# A minibinder for a FitA-like antitoxin

The starting design is a helical minibinder of 91 residues that has no reliably predicted position on its target, an antitoxin FitA-like ribbon-helix-helix domain-containing protein from Microbacteriaceae. Every structure and binding outcome here comes from computation rather than measurement.

Target sequence: MLQVRNLPDDVHAKLKARAAAERMTLSDYVARELAKLVEYRSNAEILQALRARNLERRGGVPPTPEEVEAEKQAIVDAIRAERESR

Starting design: SKTEELQNLLDEFYSDLLDLFDDVDGKGDTWDELLGSVKDKRLLRKAAKRAMEIFVVQHDHADELDISEETFDKISDVMVDIYERLEEILQ

Structure prediction before any mutation:
């Protein structure tokens, strides 16, 4: 059970209206939106941890933007080649 | 195995990217041009979700992956940058 103190009345009304528009109870709507919020923050932590791991392996020297862009461009080129051979 | 799981996710991410290219009808020579032209945001969300699934496997199961450190780093460096671009557009 989660309680929210001091929720402004206009925010409460907007949440109710949004839940109704999606044919959901208020509780279900808020739970879904809070799950998204927690997932986003956990996702940010995962990304930061991966960046930190890679940086440590590189001895504190991050990949250059040019190295990253080259790898990304190779993916774009491979997709374009596959699409054109269809 | 977790290595097979990672490979399957990468294959599916590549397929998600093909769908993005189809949505923009081949327009866009760069990632910024490609992603900025996508009209069907469901395709962007699908690709972003797949990328995060890859990150979870890398994060939680790094010691179970039979891949070199170089390959691991290439995957995460490129995928994190792509993911962050996707999320910027979806904001």
């Amino acid at each position: 059970m989660l309680q929210v103190r001091n929720l402004p009345d206009d925010v409460h009304a907007k949440l109710k209206a949004r839940a109704a528009a999606e044919r959901m109870t208020l509780s279900d709507y808020v739970a879904r939106e809070l799950a998204k919020l927690v997932e986003y923050r956990s996702n940010a932590e995962i990304l930061q941890a991966l960046r930190a791991r890679n940086l440590e392996r590189r001895g504190g020297v991050p990949p250059t933007p040019e190295e990253v862009e080259a790898e990304k461009q190779a993916i774009v080129d491979a997709i374009r080649a596959e699409r054109e051979s269809r | 195995s977790k290595t097979e799981e990672l490979q399957n996710l990468l294959d599916e991410f590549y397929s998600d990217l093909l769908d993005l290219f189809d949505d923009v009808d081949g327009k866009g020579d760069t990632w910024d041009e490609l992603l900025g032209s996508v009209k069907d945001k469901r395709l962007l969300r699908k690709a972003a979700k797949r990328a995060m699934e890859i990150f979870v496997v890398q994060h939680d199961h790094a010691d179970e992956l039979d891949i070199s450190e170089e390959t691991f780093d290439k995957i995460s460096d490129v995928m994190v940058d792509i993911y962050e671009r996707l999320e910027e557009i979806l904001q």

Each trial alters the running best, initially the starting design, and only mutations from a trial that improves on it are carried forward.

## Binder helices 1, 3 and 4

Problem 1. Is p.Tyr14Glu/p.Phe21Ile an upgrade over the running best for binding?

Solution. No, it is a predicted downgrade. Helix 1 trades its aromatic rings at these positions for an acid and a smaller hydrophobic side chain. Neither design has a dependable pose, so contacts cannot explain the decline.

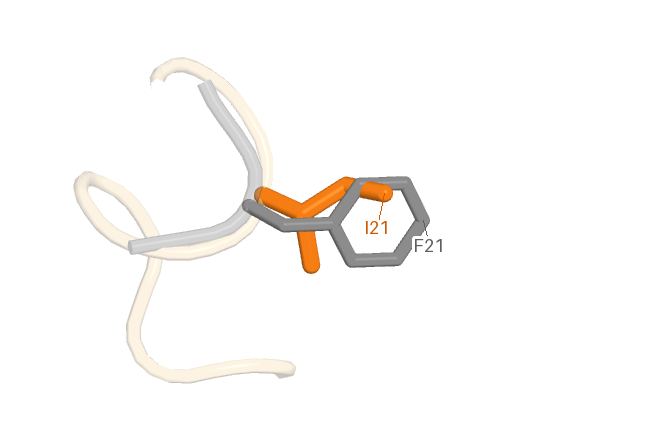
The p.Phe21Ile site, with the old binder laid onto the new pose, shows the old side chain in gray and the new in orange, with no target residue (blue in other close-ups) near enough to draw. Throughout, dashed lines are the polar contacts of just the one model drawn; some don't hold up in repeat predictions, and the text doesn't count them.

Problem 2. Would p.Glu69Asp tighten or loosen the grip on the target?

Solution. Likely neither, by prediction. This helix 4 side chain shortens by one carbon and keeps its charge, and the binder's placement remains uncertain.

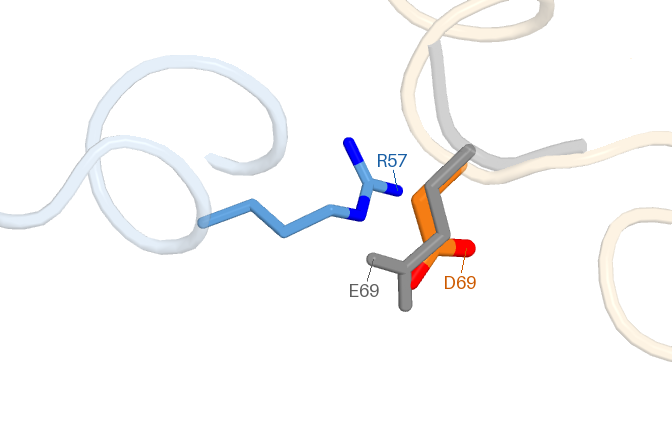
The p.Glu69Asp site is shown with target Arg57.

Problem 3. What happens to binding when the binder carries p.Phe55Arg/p.Glu87Asp?

Solution. Predicted binding deteriorates. A hydrophobic ring on helix 3 becomes a positive charge, and an acid on helix 4 shortens. With no trustworthy pose before or after, the cause stays open.

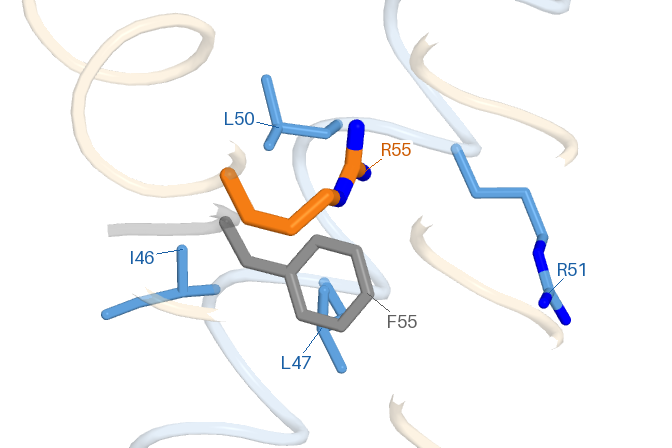
The p.Phe55Arg site is shown with target Ile46, Leu47, Leu50 and Arg51.

Problem 4. Can the p.Leu18Asp variant out-bind the running best?

Solution. Yes, it is predicted to, and it becomes the running best. The binder now adopts a defined pose, in which Asp18 on helix 1 forms salt bridges with target Arg83 and Arg86 and a backbone hydrogen bond to Arg83. Pairing with these arginines, which leucine cannot do, plausibly outweighs repulsion from nearby target Glu82.

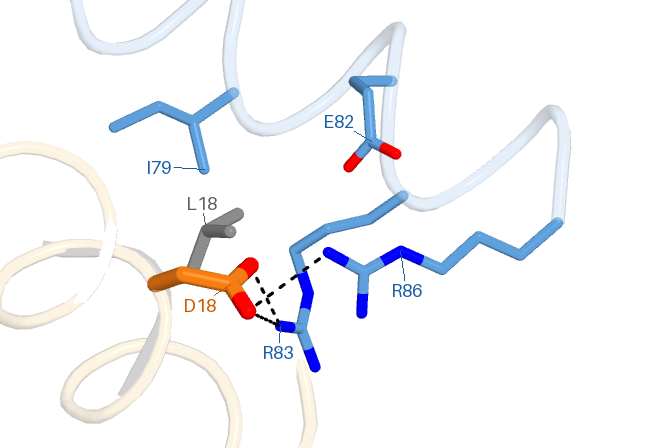
The p.Leu18Asp site is shown with target Ile79, Glu82, Arg83 and Arg86.

Problem 5. Is p.Phe55Asp/p.Phe72Val an upgrade for binding?

Solution. No, it is a computed downgrade, and the pose becomes uncertain. In the running best, binder Phe55 rests against target Leu47 and Leu50, and Phe72 on helix 4 against target Leu50 and Arg53. An acid probably suits those leucines poorly, but the trial does not separate the mutations.

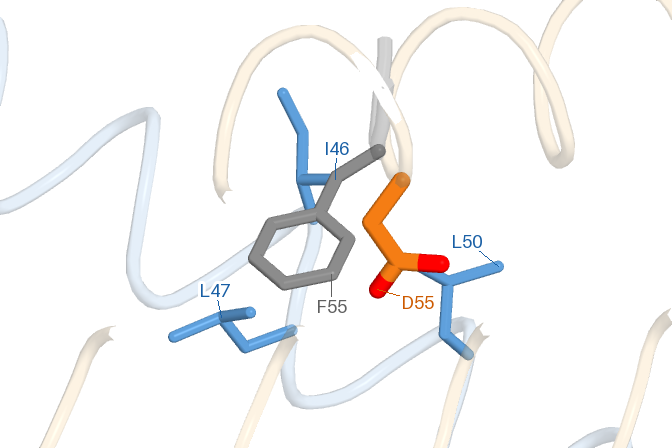
The p.Phe55Asp site, with the variant laid onto the earlier design's pose, is shown with target Ile46, Leu47 and Leu50.

Problem 6. Would p.Tyr14Ile/p.Asp18Glu tighten or loosen the grip?

Solution. It is expected to loosen it. On helix 1, Tyr14 lies against target Ile79 and Asp18 pairs with target Arg83 and Arg86, whereas the variant cannot be placed reliably. Glutamate keeps the charge, so the cause may be its extra length, the missing ring, or both.

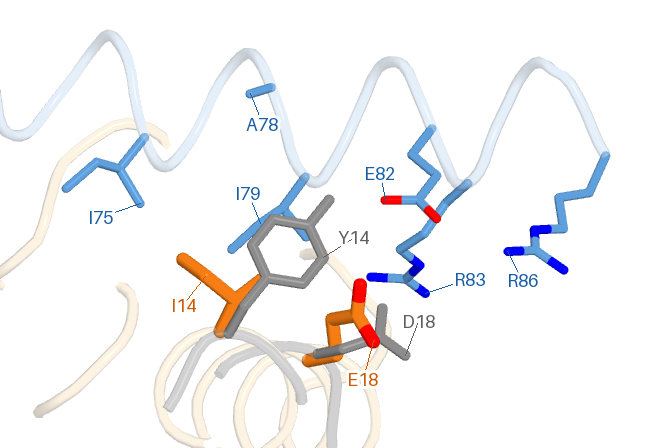
The p.Tyr14Ile/p.Asp18Glu sites are shown with target Ile75, Ala78, Ile79, Glu82, Arg83 and Arg86.

## The target surface from Asn43 to Arg57

Problem 7. What happens to binding when the binder carries p.Met52Val?

Solution. Modelled binding deteriorates. Met52 on helix 3 touches target Asn43 and Leu47, while valine reaches only Asn43. The shorter side chain seems to give up useful hydrophobic contact. Elsewhere, binder Tyr14 gains target Ile75 and binder Asp18 escapes target Glu82, apparently without compensating.

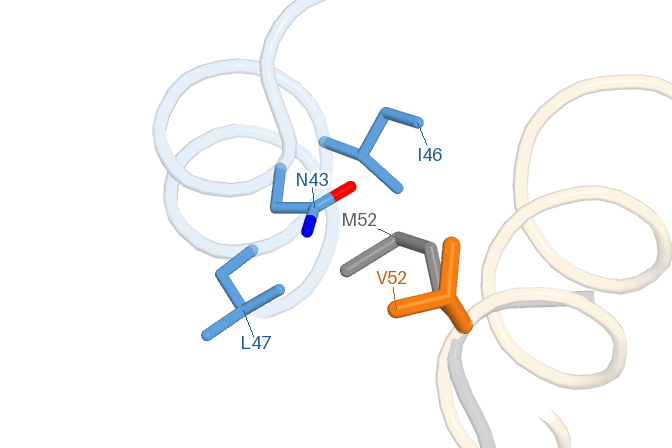
The p.Met52Val site is shown with target Asn43, Ile46 and Leu47.

Problem 8. Can the p.Phe72Glu variant out-bind the running best?

Solution. No, the prediction is a tie. The ring's packing against target Leu50 and Arg53 gives way to salt bridges with target Arg53 and Arg57. This helix 4 position borders both hydrophobic and charged surface, which may let either chemistry serve.

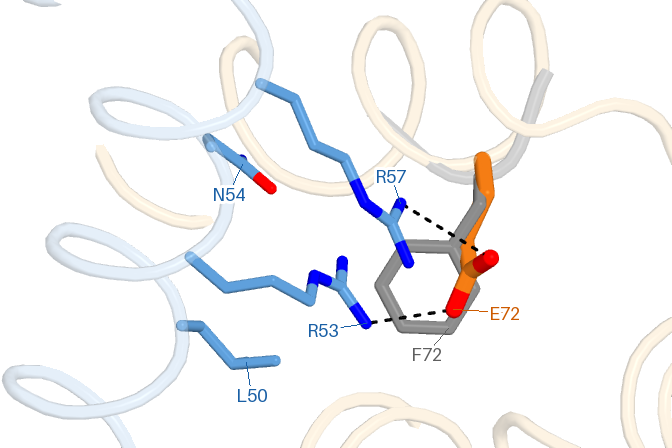
The p.Phe72Glu site is shown with target Leu50, Arg53, Asn54 and Arg57.

Problem 9. Is p.Glu84Gln an upgrade for binding?

Solution. No, it is a predicted sideways move. On helix 4, a salt bridge to target Arg51 becomes a hydrogen bond, suggesting that a neutral polar partner suffices. Meanwhile binder Tyr14 picks up target Ile75, and binder Glu69 loses its bridge to target Arg57.

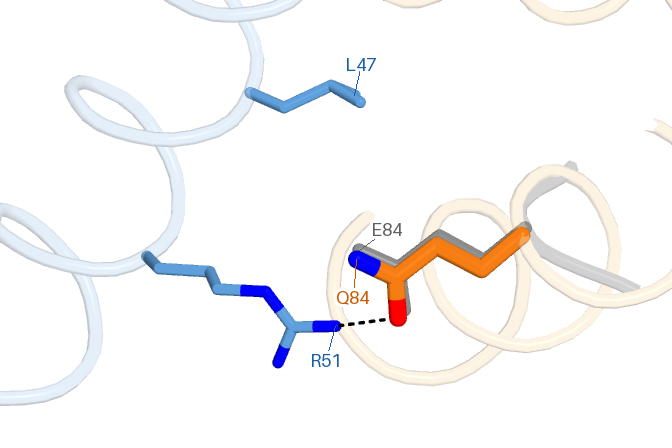
The p.Glu84Gln site is shown with target Leu47 and Arg51.

Problem 10. Would p.Phe55Leu tighten or loosen the grip?

Solution. It is predicted to tighten it, and Leu55 joins Asp18 in the running best. Leucine keeps the ring's contact with target Leu50 and drops Leu47. Binder Met52 gains target Ile46, while binder Val78 leaves target Lys72. A smaller hydrophobic side chain may let helix 3 settle more comfortably.

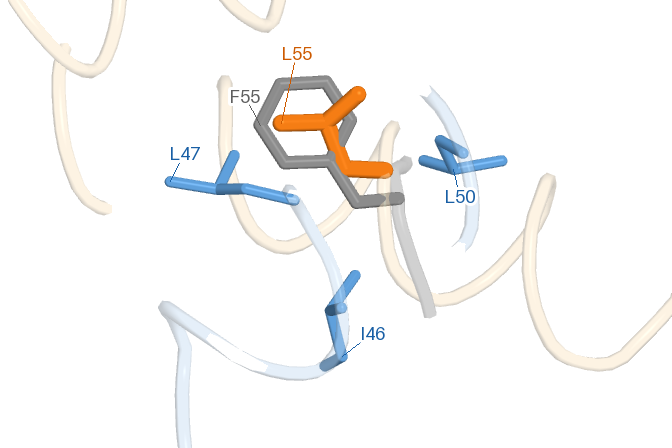
The p.Phe55Leu site is shown with target Ile46, Leu47 and Leu50.

Problem 11. What happens to binding when this running best carries p.Glu69Asp?

Solution. Computed binding stays about level. Binder Glu69 forms salt bridges with target Arg53 and Arg57, whereas aspartate retains only the packing against Arg57. These bridges appear to add little, perhaps because water competes for the charges.

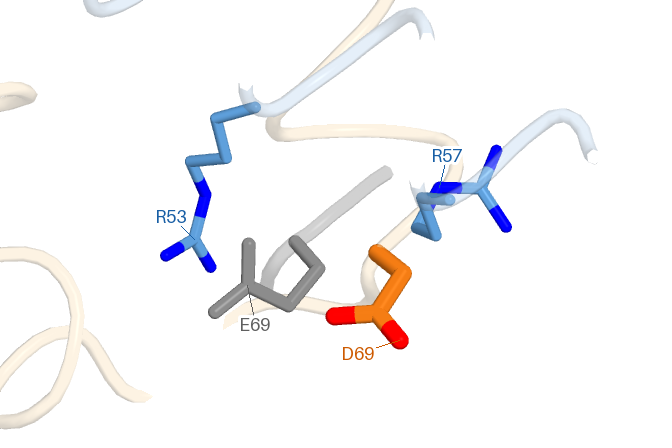
The p.Glu69Asp site is shown with target Arg53 and Arg57.

## Binder helix 1, the following loop and helix 3

Problem 12. Can the p.Asp22Trp variant out-bind the running best?

Solution. No, it is predicted to fall short. Asp22 on helix 1 forms a salt bridge with target Arg83, while tryptophan merely leans on it. Binder Asp18 also loses its bridge and backbone hydrogen bond to that arginine, though it moves clear of target Glu82. The bulky ring probably disrupts the acidic cluster around target Arg83.

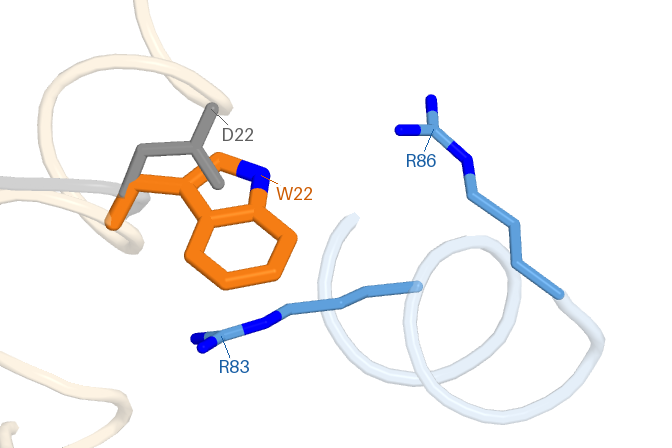
The p.Asp22Trp site is shown with target Arg83 and Arg86.

Problem 13. Is p.His59Tyr an upgrade for binding?

Solution. No, it is modelled as a sideways move. His59 on helix 3 touches target Ile46 and Leu50, and tyrosine extends this to target Arg41 and Ala49. The contacts do not explain why the wider reach brings no gain.

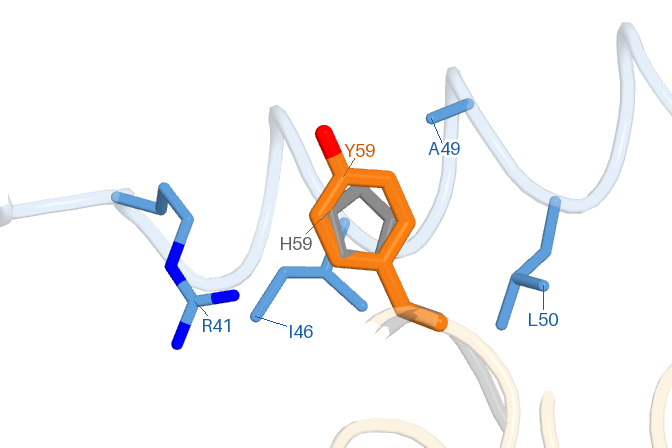
The p.His59Tyr site is shown with target Arg41, Ile46, Ala49 and Leu50.

Problem 14. Would p.Gly28Asn tighten or loosen the grip?

Solution. Neither is expected. This loop position keeps its backbone hydrogen bond to target Arg80 and adds one from the side chain, and binder Asp18 gains packing against target Arg83. However, binder Gly26 loses its backbone bond to target Arg80, so the changes may cancel.

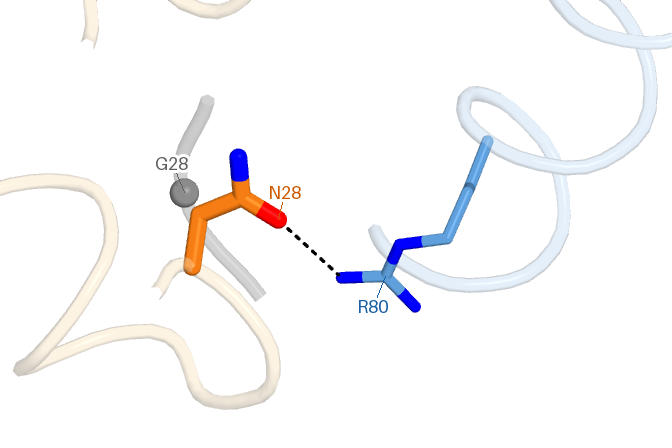
The p.Gly28Asn site is shown with target Arg80.

## Binder helices 2, 3 and 4

Problem 15. What happens to binding when the binder carries p.Asp77Ile/p.Val80Ile?

Solution. Predicted binding improves, and both helix 4 mutations are carried forward. Position 77 exchanges a hydrogen bond to target Asn54 for packing against target Asn54, Pro63 and Val68. Position 80 extends from target Leu47 to Leu50 and Arg51 as well, while binder Asp73 loses touch with target Asn54. Fuller hydrophobic packing is a likely reason, though neither mutation can be credited alone.

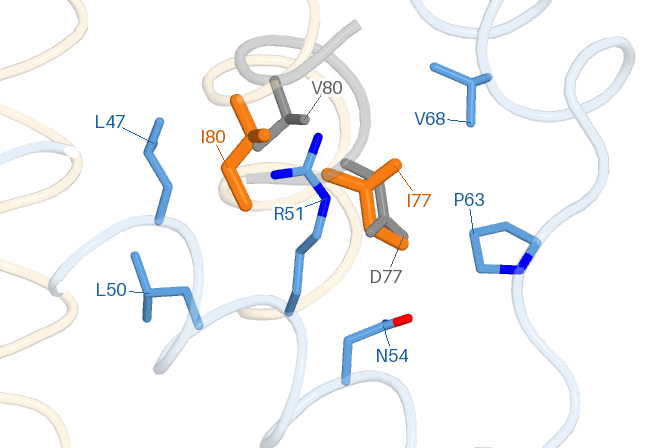
The p.Asp77Ile/p.Val80Ile sites are shown with target Leu47, Leu50, Arg51, Asn54, Pro63 and Val68.

Problem 16. Can the p.Leu55Trp/p.Asp81Ile variant out-bind the running best?

Solution. No, it falls far short in the prediction and has no dependable pose. In the running best, Leu55 meets target Leu50, and Asp81 on helix 4 sits against target Val68 and Lys72, forming a salt bridge with the lysine despite nearby target Glu69. Crowding by tryptophan, loss of that bridge, or both could be responsible.

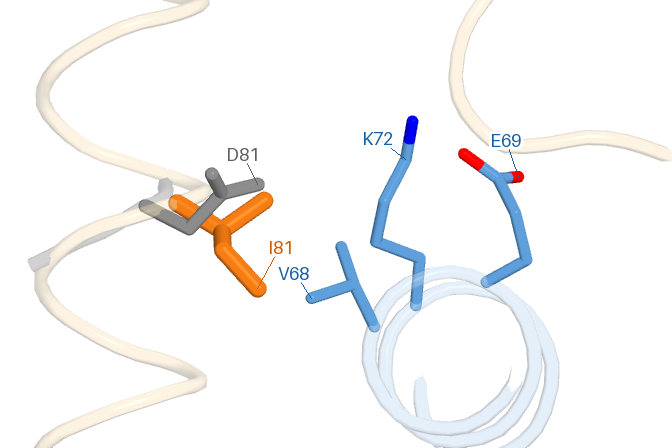
The p.Asp81Ile site is shown with target Val68, Glu69 and Lys72.

Problem 17. Is p.Trp31Met an upgrade for binding?

Solution. Yes, it is a large predicted upgrade and is kept. On helix 2, methionine covers target Lys72, Ile75 and Val76 as tryptophan does, but lacks its hydrogen bond to the Lys72 backbone. Binder Asp32 gains a salt bridge with target Lys72 while approaching target Glu69, and binder Asp73 gains one with target Arg58. Binder Glu69 stops resting on target Arg57, and binder Ile77 leaves target Asn54 and Val68. A slimmer, flexible side chain may let the interface reseat, although the contacts do not explain the size of the gain.

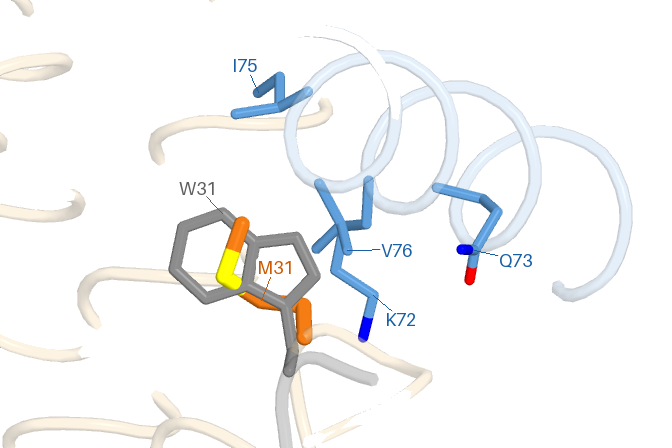
The p.Trp31Met site is shown with target Lys72, Gln73, Ile75 and Val76.

Problem 18. Would p.His59Tyr tighten or loosen the grip of this running best?

Solution. Likely neither, according to the prediction. Tyrosine keeps target Ile46 and exchanges target Leu50 for Ala49. Binder Glu69 switches its salt bridge from target Arg53 to Arg57, which it also lies against. These look like roughly even trades.

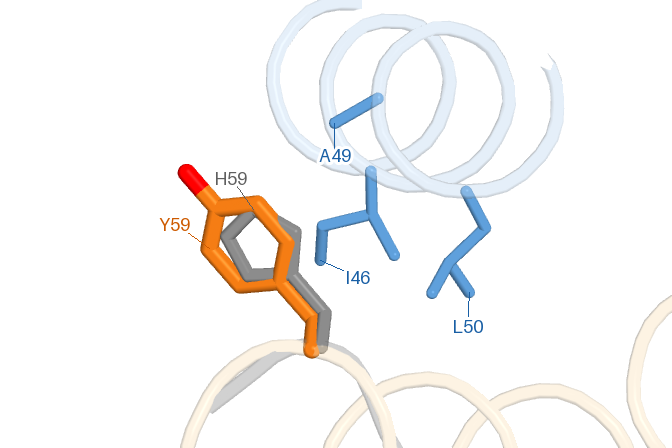
The p.His59Tyr site is shown with target Ile46, Ala49 and Leu50.

## The whole interface

The overall best is the design from trial 17, carrying p.Leu18Asp/p.Trp31Met/p.Phe55Leu/p.Asp77Ile/p.Val80Ile. It has a confidently modelled interface and is predicted to bind far better than the start.

Final design: SKTEELQNLLDEFYSDLDDLFDDVDGKGDTMDELLGSVKDKRLLRKAAKRAMEILVVQHDHADELDISEETFDKISIVMIDIYERLEEILQ

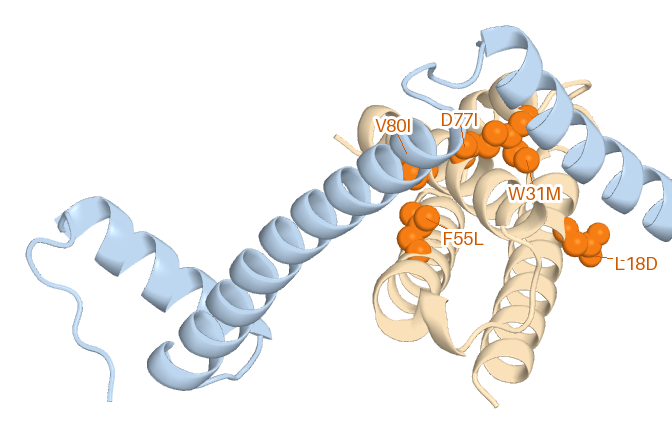
The final complex has the target in pale blue, the binder in pale orange and the side chains that differ from the start as orange spheres.

The predictions favor acids facing the target's basic residues. Binder Asp18 and Asp22 engage target Arg83, with Asp18 also reaching Arg86. Binder Asp29 pairs with target Arg80, binder Asp32 and Asp81 with target Lys72, and binder Asp73 with target Arg57 and Arg58, though no trial isolates these acids.

They also favor hydrophobic side chains of fitting size. Binder Met52, Leu55 and Ile80 cover the patch formed by target Ile46, Leu47 and Leu50, while binder Ile77 meets target Pro63. Binder Tyr14, Phe21 and Met31 cover target Ile75, Val76 and Ile79. Methionine is preferred to tryptophan at binder position 31, and leucine to phenylalanine at 55. Positions 28, 59, 69, 72 and 84 tolerate the alternatives tried, without benefit.

The predictions disfavor shortening binder Met52 to valine or replacing Asp22 with a bulky ring. On the weaker evidence of paired mutations, they also argue against removing the aromatics at binder positions 14 and 21, lengthening Asp18, losing the acid at 81, or putting a charge or tryptophan at 55.